The target is the outer-membrane lipoprotein LolB from Niveibacterium.

Target sequence: MSRLSRFCCALSALFLAACATAPTQAPTLRAGDFAMTGRVLIRQSDRADVLRINWAHLGPADTVRLETSLGQTVAEISLTPQRAHVRLGDGREFEAADDASLAREVVGVPVPLRRFAGWLRAEPGAGATGVLYDDAGRVSAMGEAGWQLNYSGYGALEAVPGPSLIEARKEDVVVRVKIETWSRGSDE

Starting minibinder: MSDEELEEELRRLLREEGIPEDDINALLRPYASASPEDRRAYRRGGLRDIIDFYKDWERSQRRRRR

The two are predicted to dock like this:
Amino acid sequence: MSRLSRFCCALSALFLAACATAPTQAPTLRAGDFAMTGRVLIRQSDRADVLRINWAHLGPADTVRLETSLGQTVAEISLTPQRAHVRLGDGREFEAADDASLAREVVGVPVPLRRFAGWLRAEPGAGATGVLYDDAGRVSAMGEAGWQLNYSGYGALEAVPGPSLIEARKEDVVVRVKIETWSRGSDE
Amino acid sequence: MSDEELEEELRRLLREEGIPEDDINALLRPYASASPEDRRAYRRGGLRDIIDFYKDWERSQRRRRR
């Protein structure tokens, strides 16, 4: 006993609409671009804060979001070559004269945010001095702009080359970044 | 539990994790002067995240040394 129905219900025209539903893909990171998440300790004198940090470096633009450990926004920072803009968690917005002044307003210490994008990648700038390397030829320490940088935790993040622990010191300021996730662009 | 009792408990936990006393004082300074709302947020999970960061950092530094 079998039951058979002849149906001509193959509607190939419906698959033309699938093109309209498939255009959303994550942006491809270019060489030098990155996105990271992690935590940052900022310490000066008798003050210390630990924040969650999200940093996207896309071309000449940087977007940095700082949050409390509970996910409350502290600040969203936008940098381009021409602008340093911040929006605070309470909705206040302002432009700063430069990136270090902006960092002082947001976290109380004048961190050179534009240079920090390169520092997160362990990339010495033109003025870097005293560059040291580990056994595998990777940067382990350097001086730049009066800051002392120390790097470790290479290979701790699967499939992403680079350090996971970055310490930057200048005078009584200590900034320690632990990178928890990385996405980095590749060469063309 | 009072805020003072919680602060002492958190100091004890931080000491047990080997965090330097000067760092403990710096981390807890905002707690003592914070609003009740901020103290509750800090108490709910802020200090745990801080403790975890210090533990992860110290562990990673020890592993770098053979």

Every structure and binding outcome here is a computed prediction, with no affinity measurement behind it.

What does Phe53Glu do in helix 4 of the binder? Predicted affinity decreases. Phe53 rests against the target's Leu41, Val50, Arg39, Arg176 and Lys178, whereas the mutant cannot be placed reliably. Despite the positive charges nearby, this patch probably needs a nonpolar ring more than a carboxylate. The starting sequence remains the working design.

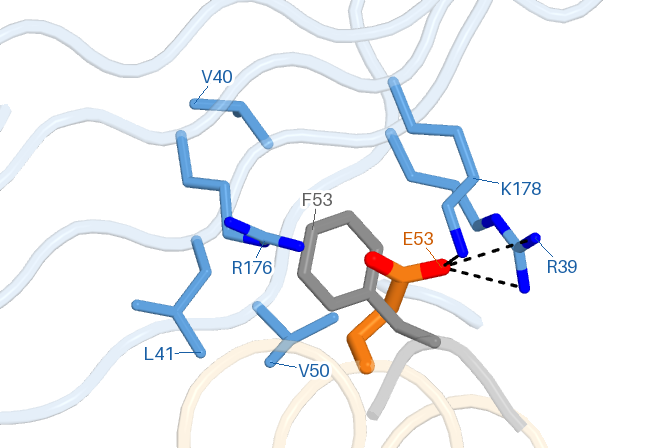
Phe53Glu, with the old side chain gray, the new one orange, and target residues including Arg39, Leu41 and Val50 blue. Throughout, dashed lines are the polar contacts of just the one model drawn; some don't hold up in repeat predictions, and the text doesn't count them.

How does Asp22His+Ala26Ile+Tyr54Phe fare? It is predicted to bind worse. Originally, Asp22 grazes target Arg43, Ala26 meets target Asp46 and Arg47, and Tyr54 leans on target Leu41. With no dependable model of the mutant complex, blame cannot be assigned.

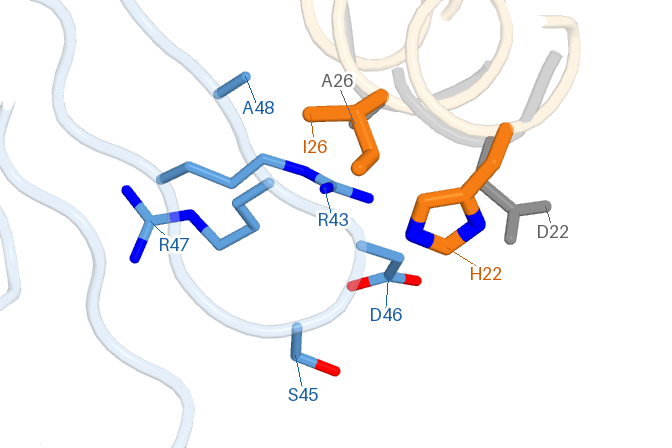
Ala26Ile and Asp22His, overlaid on the earlier pose, near target Arg43, Asp46 and Arg47.

What follows from Asp22Arg+Phe53Ala+Tyr54His? Predicted affinity decreases sharply, and the binder's position becomes uncertain. Alanine removes the ring covering target Leu41 and Val50, histidine alters its neighbor, and arginine brings like charge toward target Arg43. Any of these could contribute.

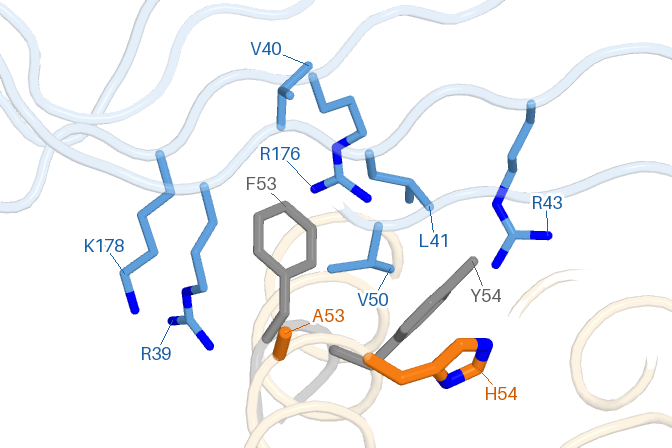
Phe53Ala and Tyr54His beside target Leu41, Val50 and Arg176.

What is the effect of Trp57Tyr? It is strongly disfavored by the calculation. Trp57 lies across target Leu165, Glu167 and Arg176, and no convincing arrangement emerges with tyrosine. The smaller ring probably cannot cover this stretch of sheet as the indole does.

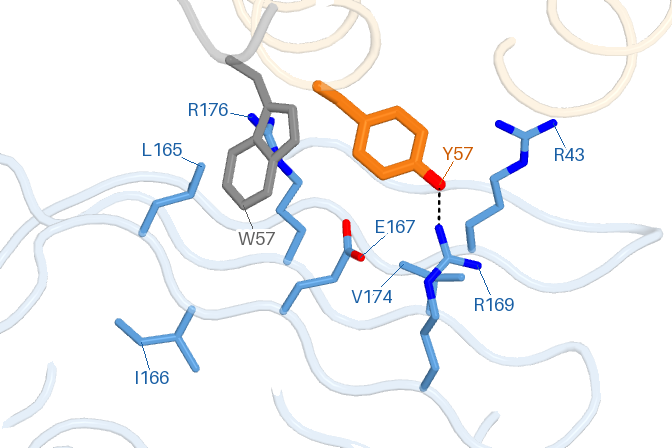
Trp57Tyr with target Leu165, Glu167 and Arg176.

How does Asp23Leu+Tyr54Phe+Asp56Asn compare? It is predicted to destabilize the complex. Asp23 forms a salt bridge with target Arg43, as Asp56 does with target Arg39 and Lys178. Removing those negative charges is a plausible cause, though the mutations are not separated and the new contacts are uncertain.

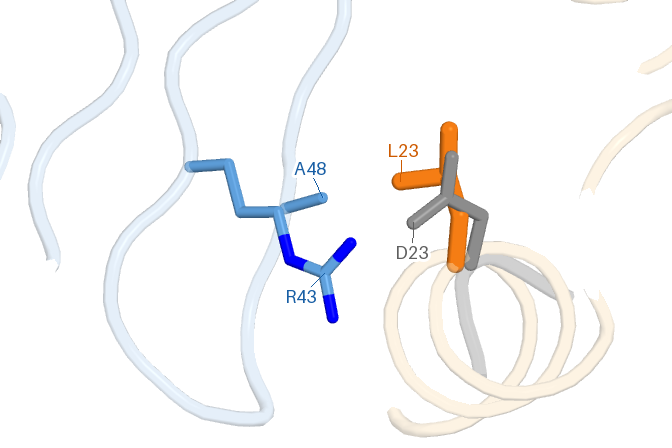
Asp23Leu near target Arg43 and Ala48.

What about Asp23Glu? This mutant is predicted to bind worse and has no trustworthy placement. Since the charge is preserved, the salt bridge to target Arg43 may depend on aspartate's shorter reach. The working design is still the starting one.

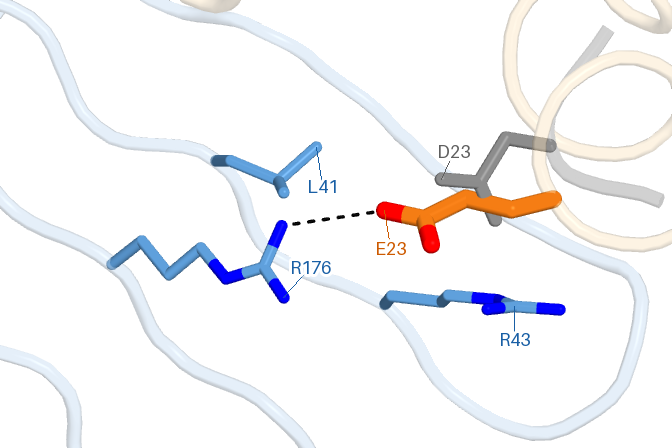
Asp23Glu with target Leu41, Arg43 and Arg176.

What happens with Leu27His in helix 2? Predicted affinity increases. Leucine touches target Ala48, while histidine also reaches target Asp49, so a polar ring may suit this acidic part of the strand. The gain comes even though binder Asp49 loses its salt bridge to target Arg39 and binder Phe53 leaves target Lys178. This becomes the working design.

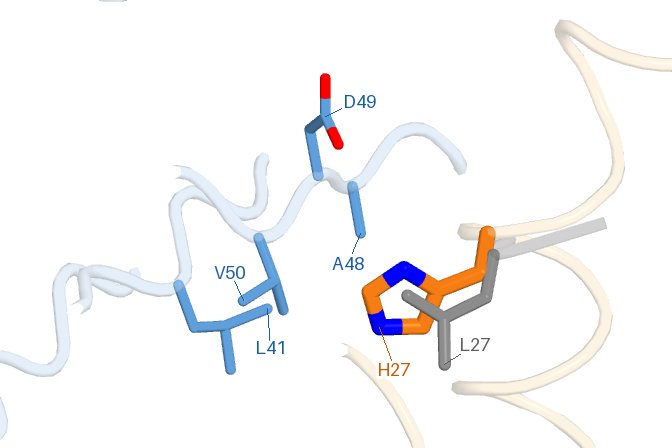
Leu27His beside target Ala48 and Asp49.

What does Ala26Leu bring? Predicted affinity is essentially unchanged. Leucine extends the packing from target Asp46 and Arg47 to Arg43, Ser45 and Ala48, and binder His27 gains a hydrogen bond to the Ala48 backbone. However, position 26 loses its own backbone bond to Ala48, binder Arg29 its salt bridge to Asp46, and binder Asp22 its backbone bond to Arg43. Gains and losses seem to cancel, and the mutant is set aside.

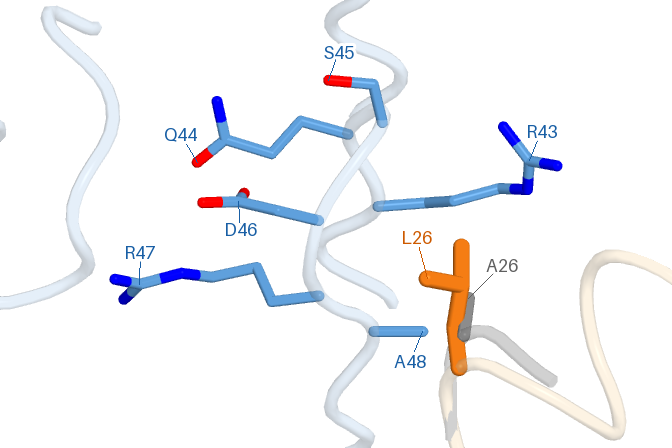
Ala26Leu along the target segment from Arg43 to Ala48.

Where does Asp22Gln+Trp57Tyr+Arg64Glu lead? The modelled interface deteriorates greatly. In the working design, the Asp22 backbone bonds to target Arg43 and Arg64 touches target Ser152; the mutant's contacts cannot be read with confidence. Trp57Tyr, already damaging alone, is the likeliest cause.

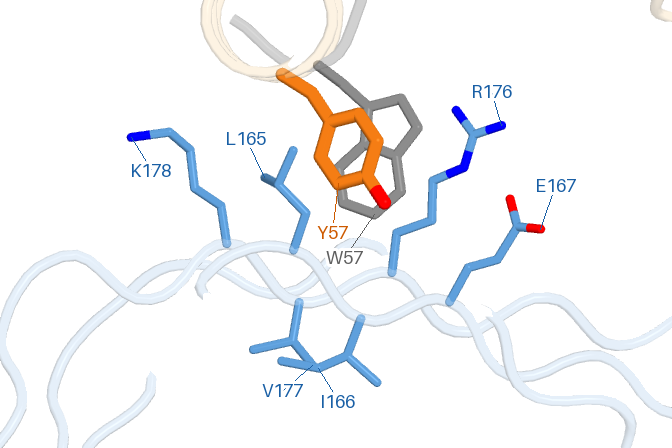
Trp57Tyr against target Leu165, Glu167, Arg176 and Lys178.

What comes of Ala26Leu+Asp49Glu+Arg64Phe? It is predicted to stabilize the complex. Leu26 adds packing against target Arg43 and Ala48, this time keeping its backbone bond to Ala48. Binder Glu49 stays against target Ser69 and adds a salt bridge to target Arg52. Position 64 moves from target Ser152 to Gly153 and Ala156, small residues that may let a flat ring lie close.

Elsewhere, binder His27 bonds to the target Ala48 backbone and Tyr54 regains target Leu41, while Arg29 loses its salt bridge. No single mutation can take the credit, and all three enter the working design.

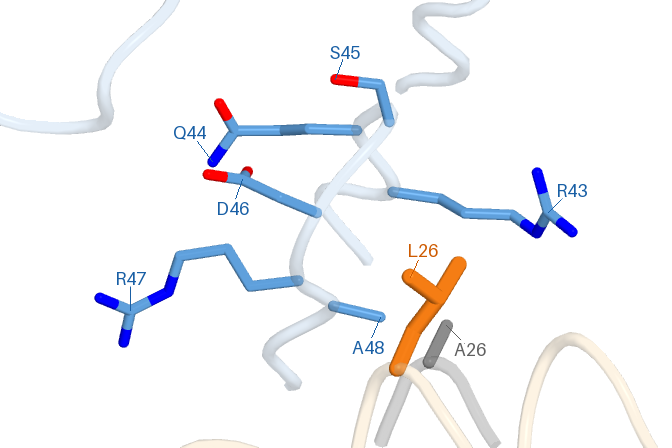
Ala26Leu with target Arg43, Asp46, Arg47 and Ala48.

How does Arg44Phe in helix 3 turn out? Predicted affinity decreases. Neither side chain holds a lasting contact with the target, and the only other change is that binder Leu26 now touches target Ser45. The contacts do not explain this result.

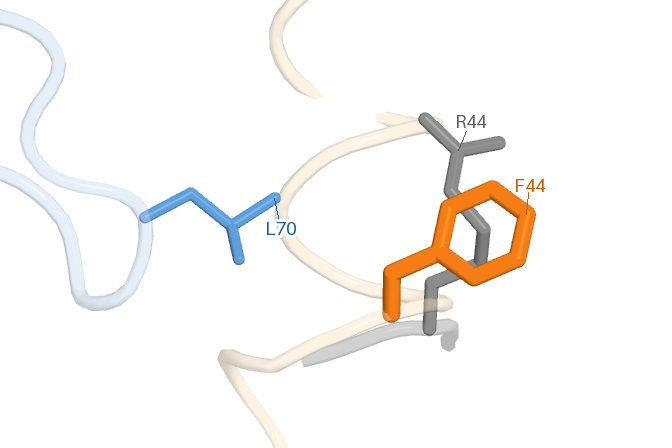
Arg44Phe with target Leu70.

What does Asp52Glu+Asp56Glu+Phe64Arg do? It is predicted to bind much worse. Position 52 still only skims target Arg39, and Glu56 keeps the salt bridges to target Arg39 and Lys178. Arg64, however, gives up target Gly153 and Ala156 for glancing contacts around Ser152. That loss may matter, as may binder Tyr54 leaving target Leu41 and binder Ser60 losing its hydrogen bond to Lys178.

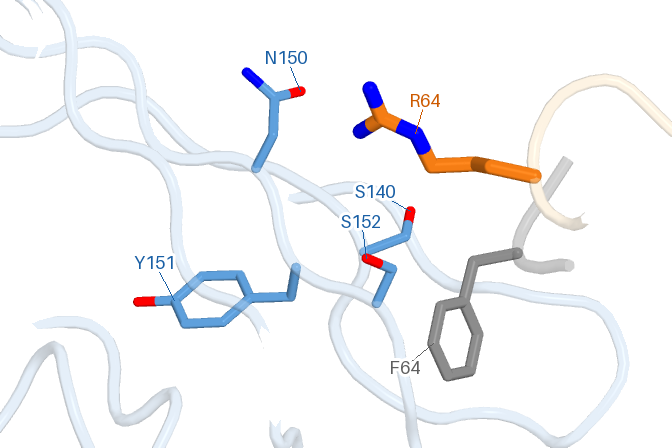
Phe64Arg, with the old binder overlaid on the new pose, near target Ser140, Asn150, Tyr151 and Ser152.

What is the result of Asp56His? It is disfavored by the calculation. Histidine still lies against target Lys178 but forms no salt bridge with it or with target Arg39, and binder Ser60 loses its bond to Lys178. This basic patch appears to call for a negative charge.

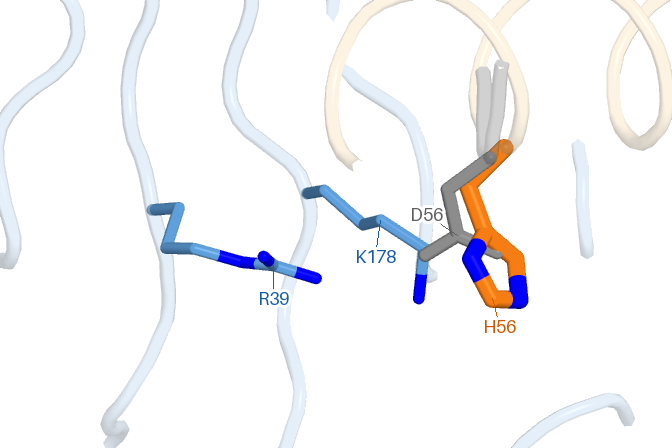
Asp56His beside target Arg39 and Lys178.

How does the complex respond to Asp22Ser+Glu49Trp+Phe64Val? Predicted affinity decreases steeply. Ser22 gains a hydrogen bond to target Arg43, and Trp49 spreads over target Arg39, Val50, Arg52 and Ser69, bonding to the Val50 backbone. Yet the Arg52 salt bridge disappears, and Val64 touches target Ser152 instead of Gly153 and Ala156. These losses may outweigh the added contacts. The working design stays as it is.

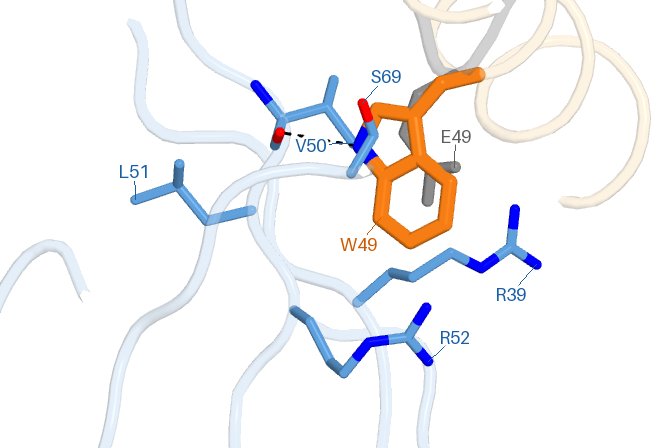
Glu49Trp among target Arg39, Val50, Arg52 and Ser69.

What does Pro30Ser change? The modelled interface improves. Proline only brushes target Arg47, whereas serine hydrogen-bonds to the backbone of target Ala48, probably securing helix 2 against that strand. Binder Arg29 shifts its hydrogen bond from the backbone of target Asp46 to that of Ser45. In helix 4, Gln61 gains a bond to target Ser152 while Ser60 loses one to target Lys178. Ser30 joins the working design.

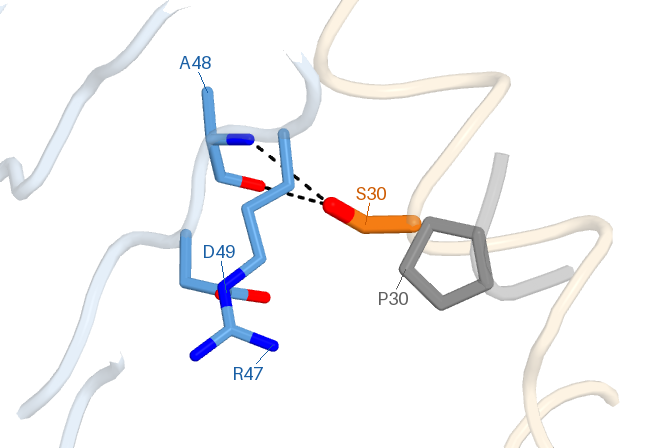
Pro30Ser near target Arg47, Ala48 and Asp49.

And Asp56Glu on its own? Predicted affinity stays about level. Either acid pairs with target Arg39 and rests on target Lys178. Glutamate comes close to the like charge of target Glu180, perhaps offsetting a new salt bridge between binder Glu49 and Arg39. Asp56 is retained.

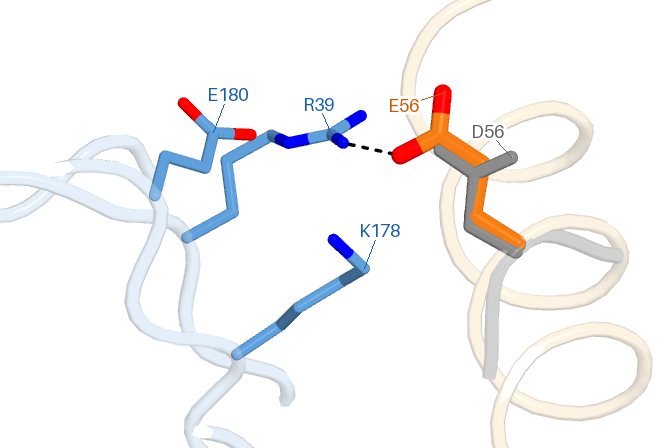
Asp56Glu with target Arg39, Lys178 and Glu180.

How does Ile50Thr fare in helix 4? It is predicted to bind better and is kept. Both side chains sit against target Val50, and binder Glu49 now also presses on target Arg39. The smaller threonine may let its neighbor settle closer, but the contacts offer little explanation.

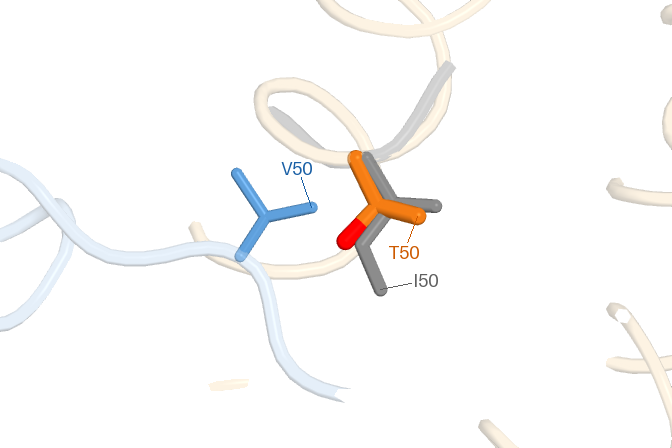
Ile50Thr against target Val50.

The best design overall carries Ala26Leu+Leu27His+Pro30Ser+Asp49Glu+Ile50Thr+Arg64Phe. It is predicted to bind far better than the start, and its interface is modelled with confidence.

Final sequence: MSDEELEEELRRLLREEGIPEDDINLHLRSYASASPEDRRAYRRGGLRETIDFYKDWERSQRRFRR

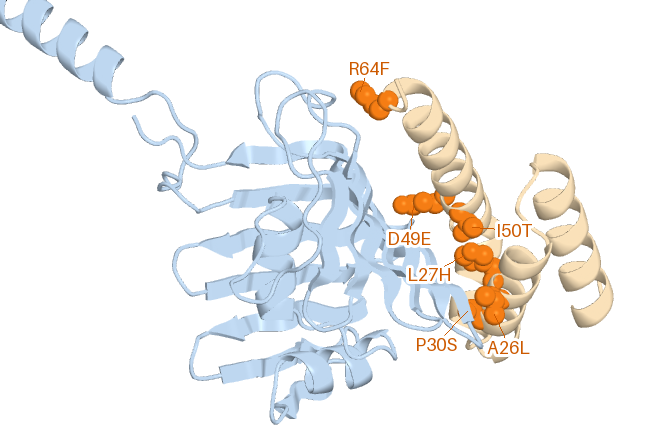
The whole final complex, with the target pale blue, the binder pale orange and the mutated side chains as orange spheres.

Against LolB, the predictions favor aromatic rings and acids along binder helix 4. Phe53 covers target Leu41 and Val50, with Tyr54 alongside, and Trp57 spans target Leu165, Glu167 and Arg176. Either acid at position 56 pairs with target Arg39, and threonine is preferred to isoleucine at 50. Glu49 near target Arg52 and Phe64 on target Gly153 and Ala156 also appear useful, though they are tested only in combinations.

On helix 2, the calculations favor the short acid Asp23 opposite target Arg43, and polar His27 and Ser30 bonding to the backbone of target Ala48. Leu26 fits the adjoining target loop but brings no clear gain alone. The predictions argue against putting an acid at 53, shrinking the ring at 57, lengthening the acid at 23 or removing the charge at 56.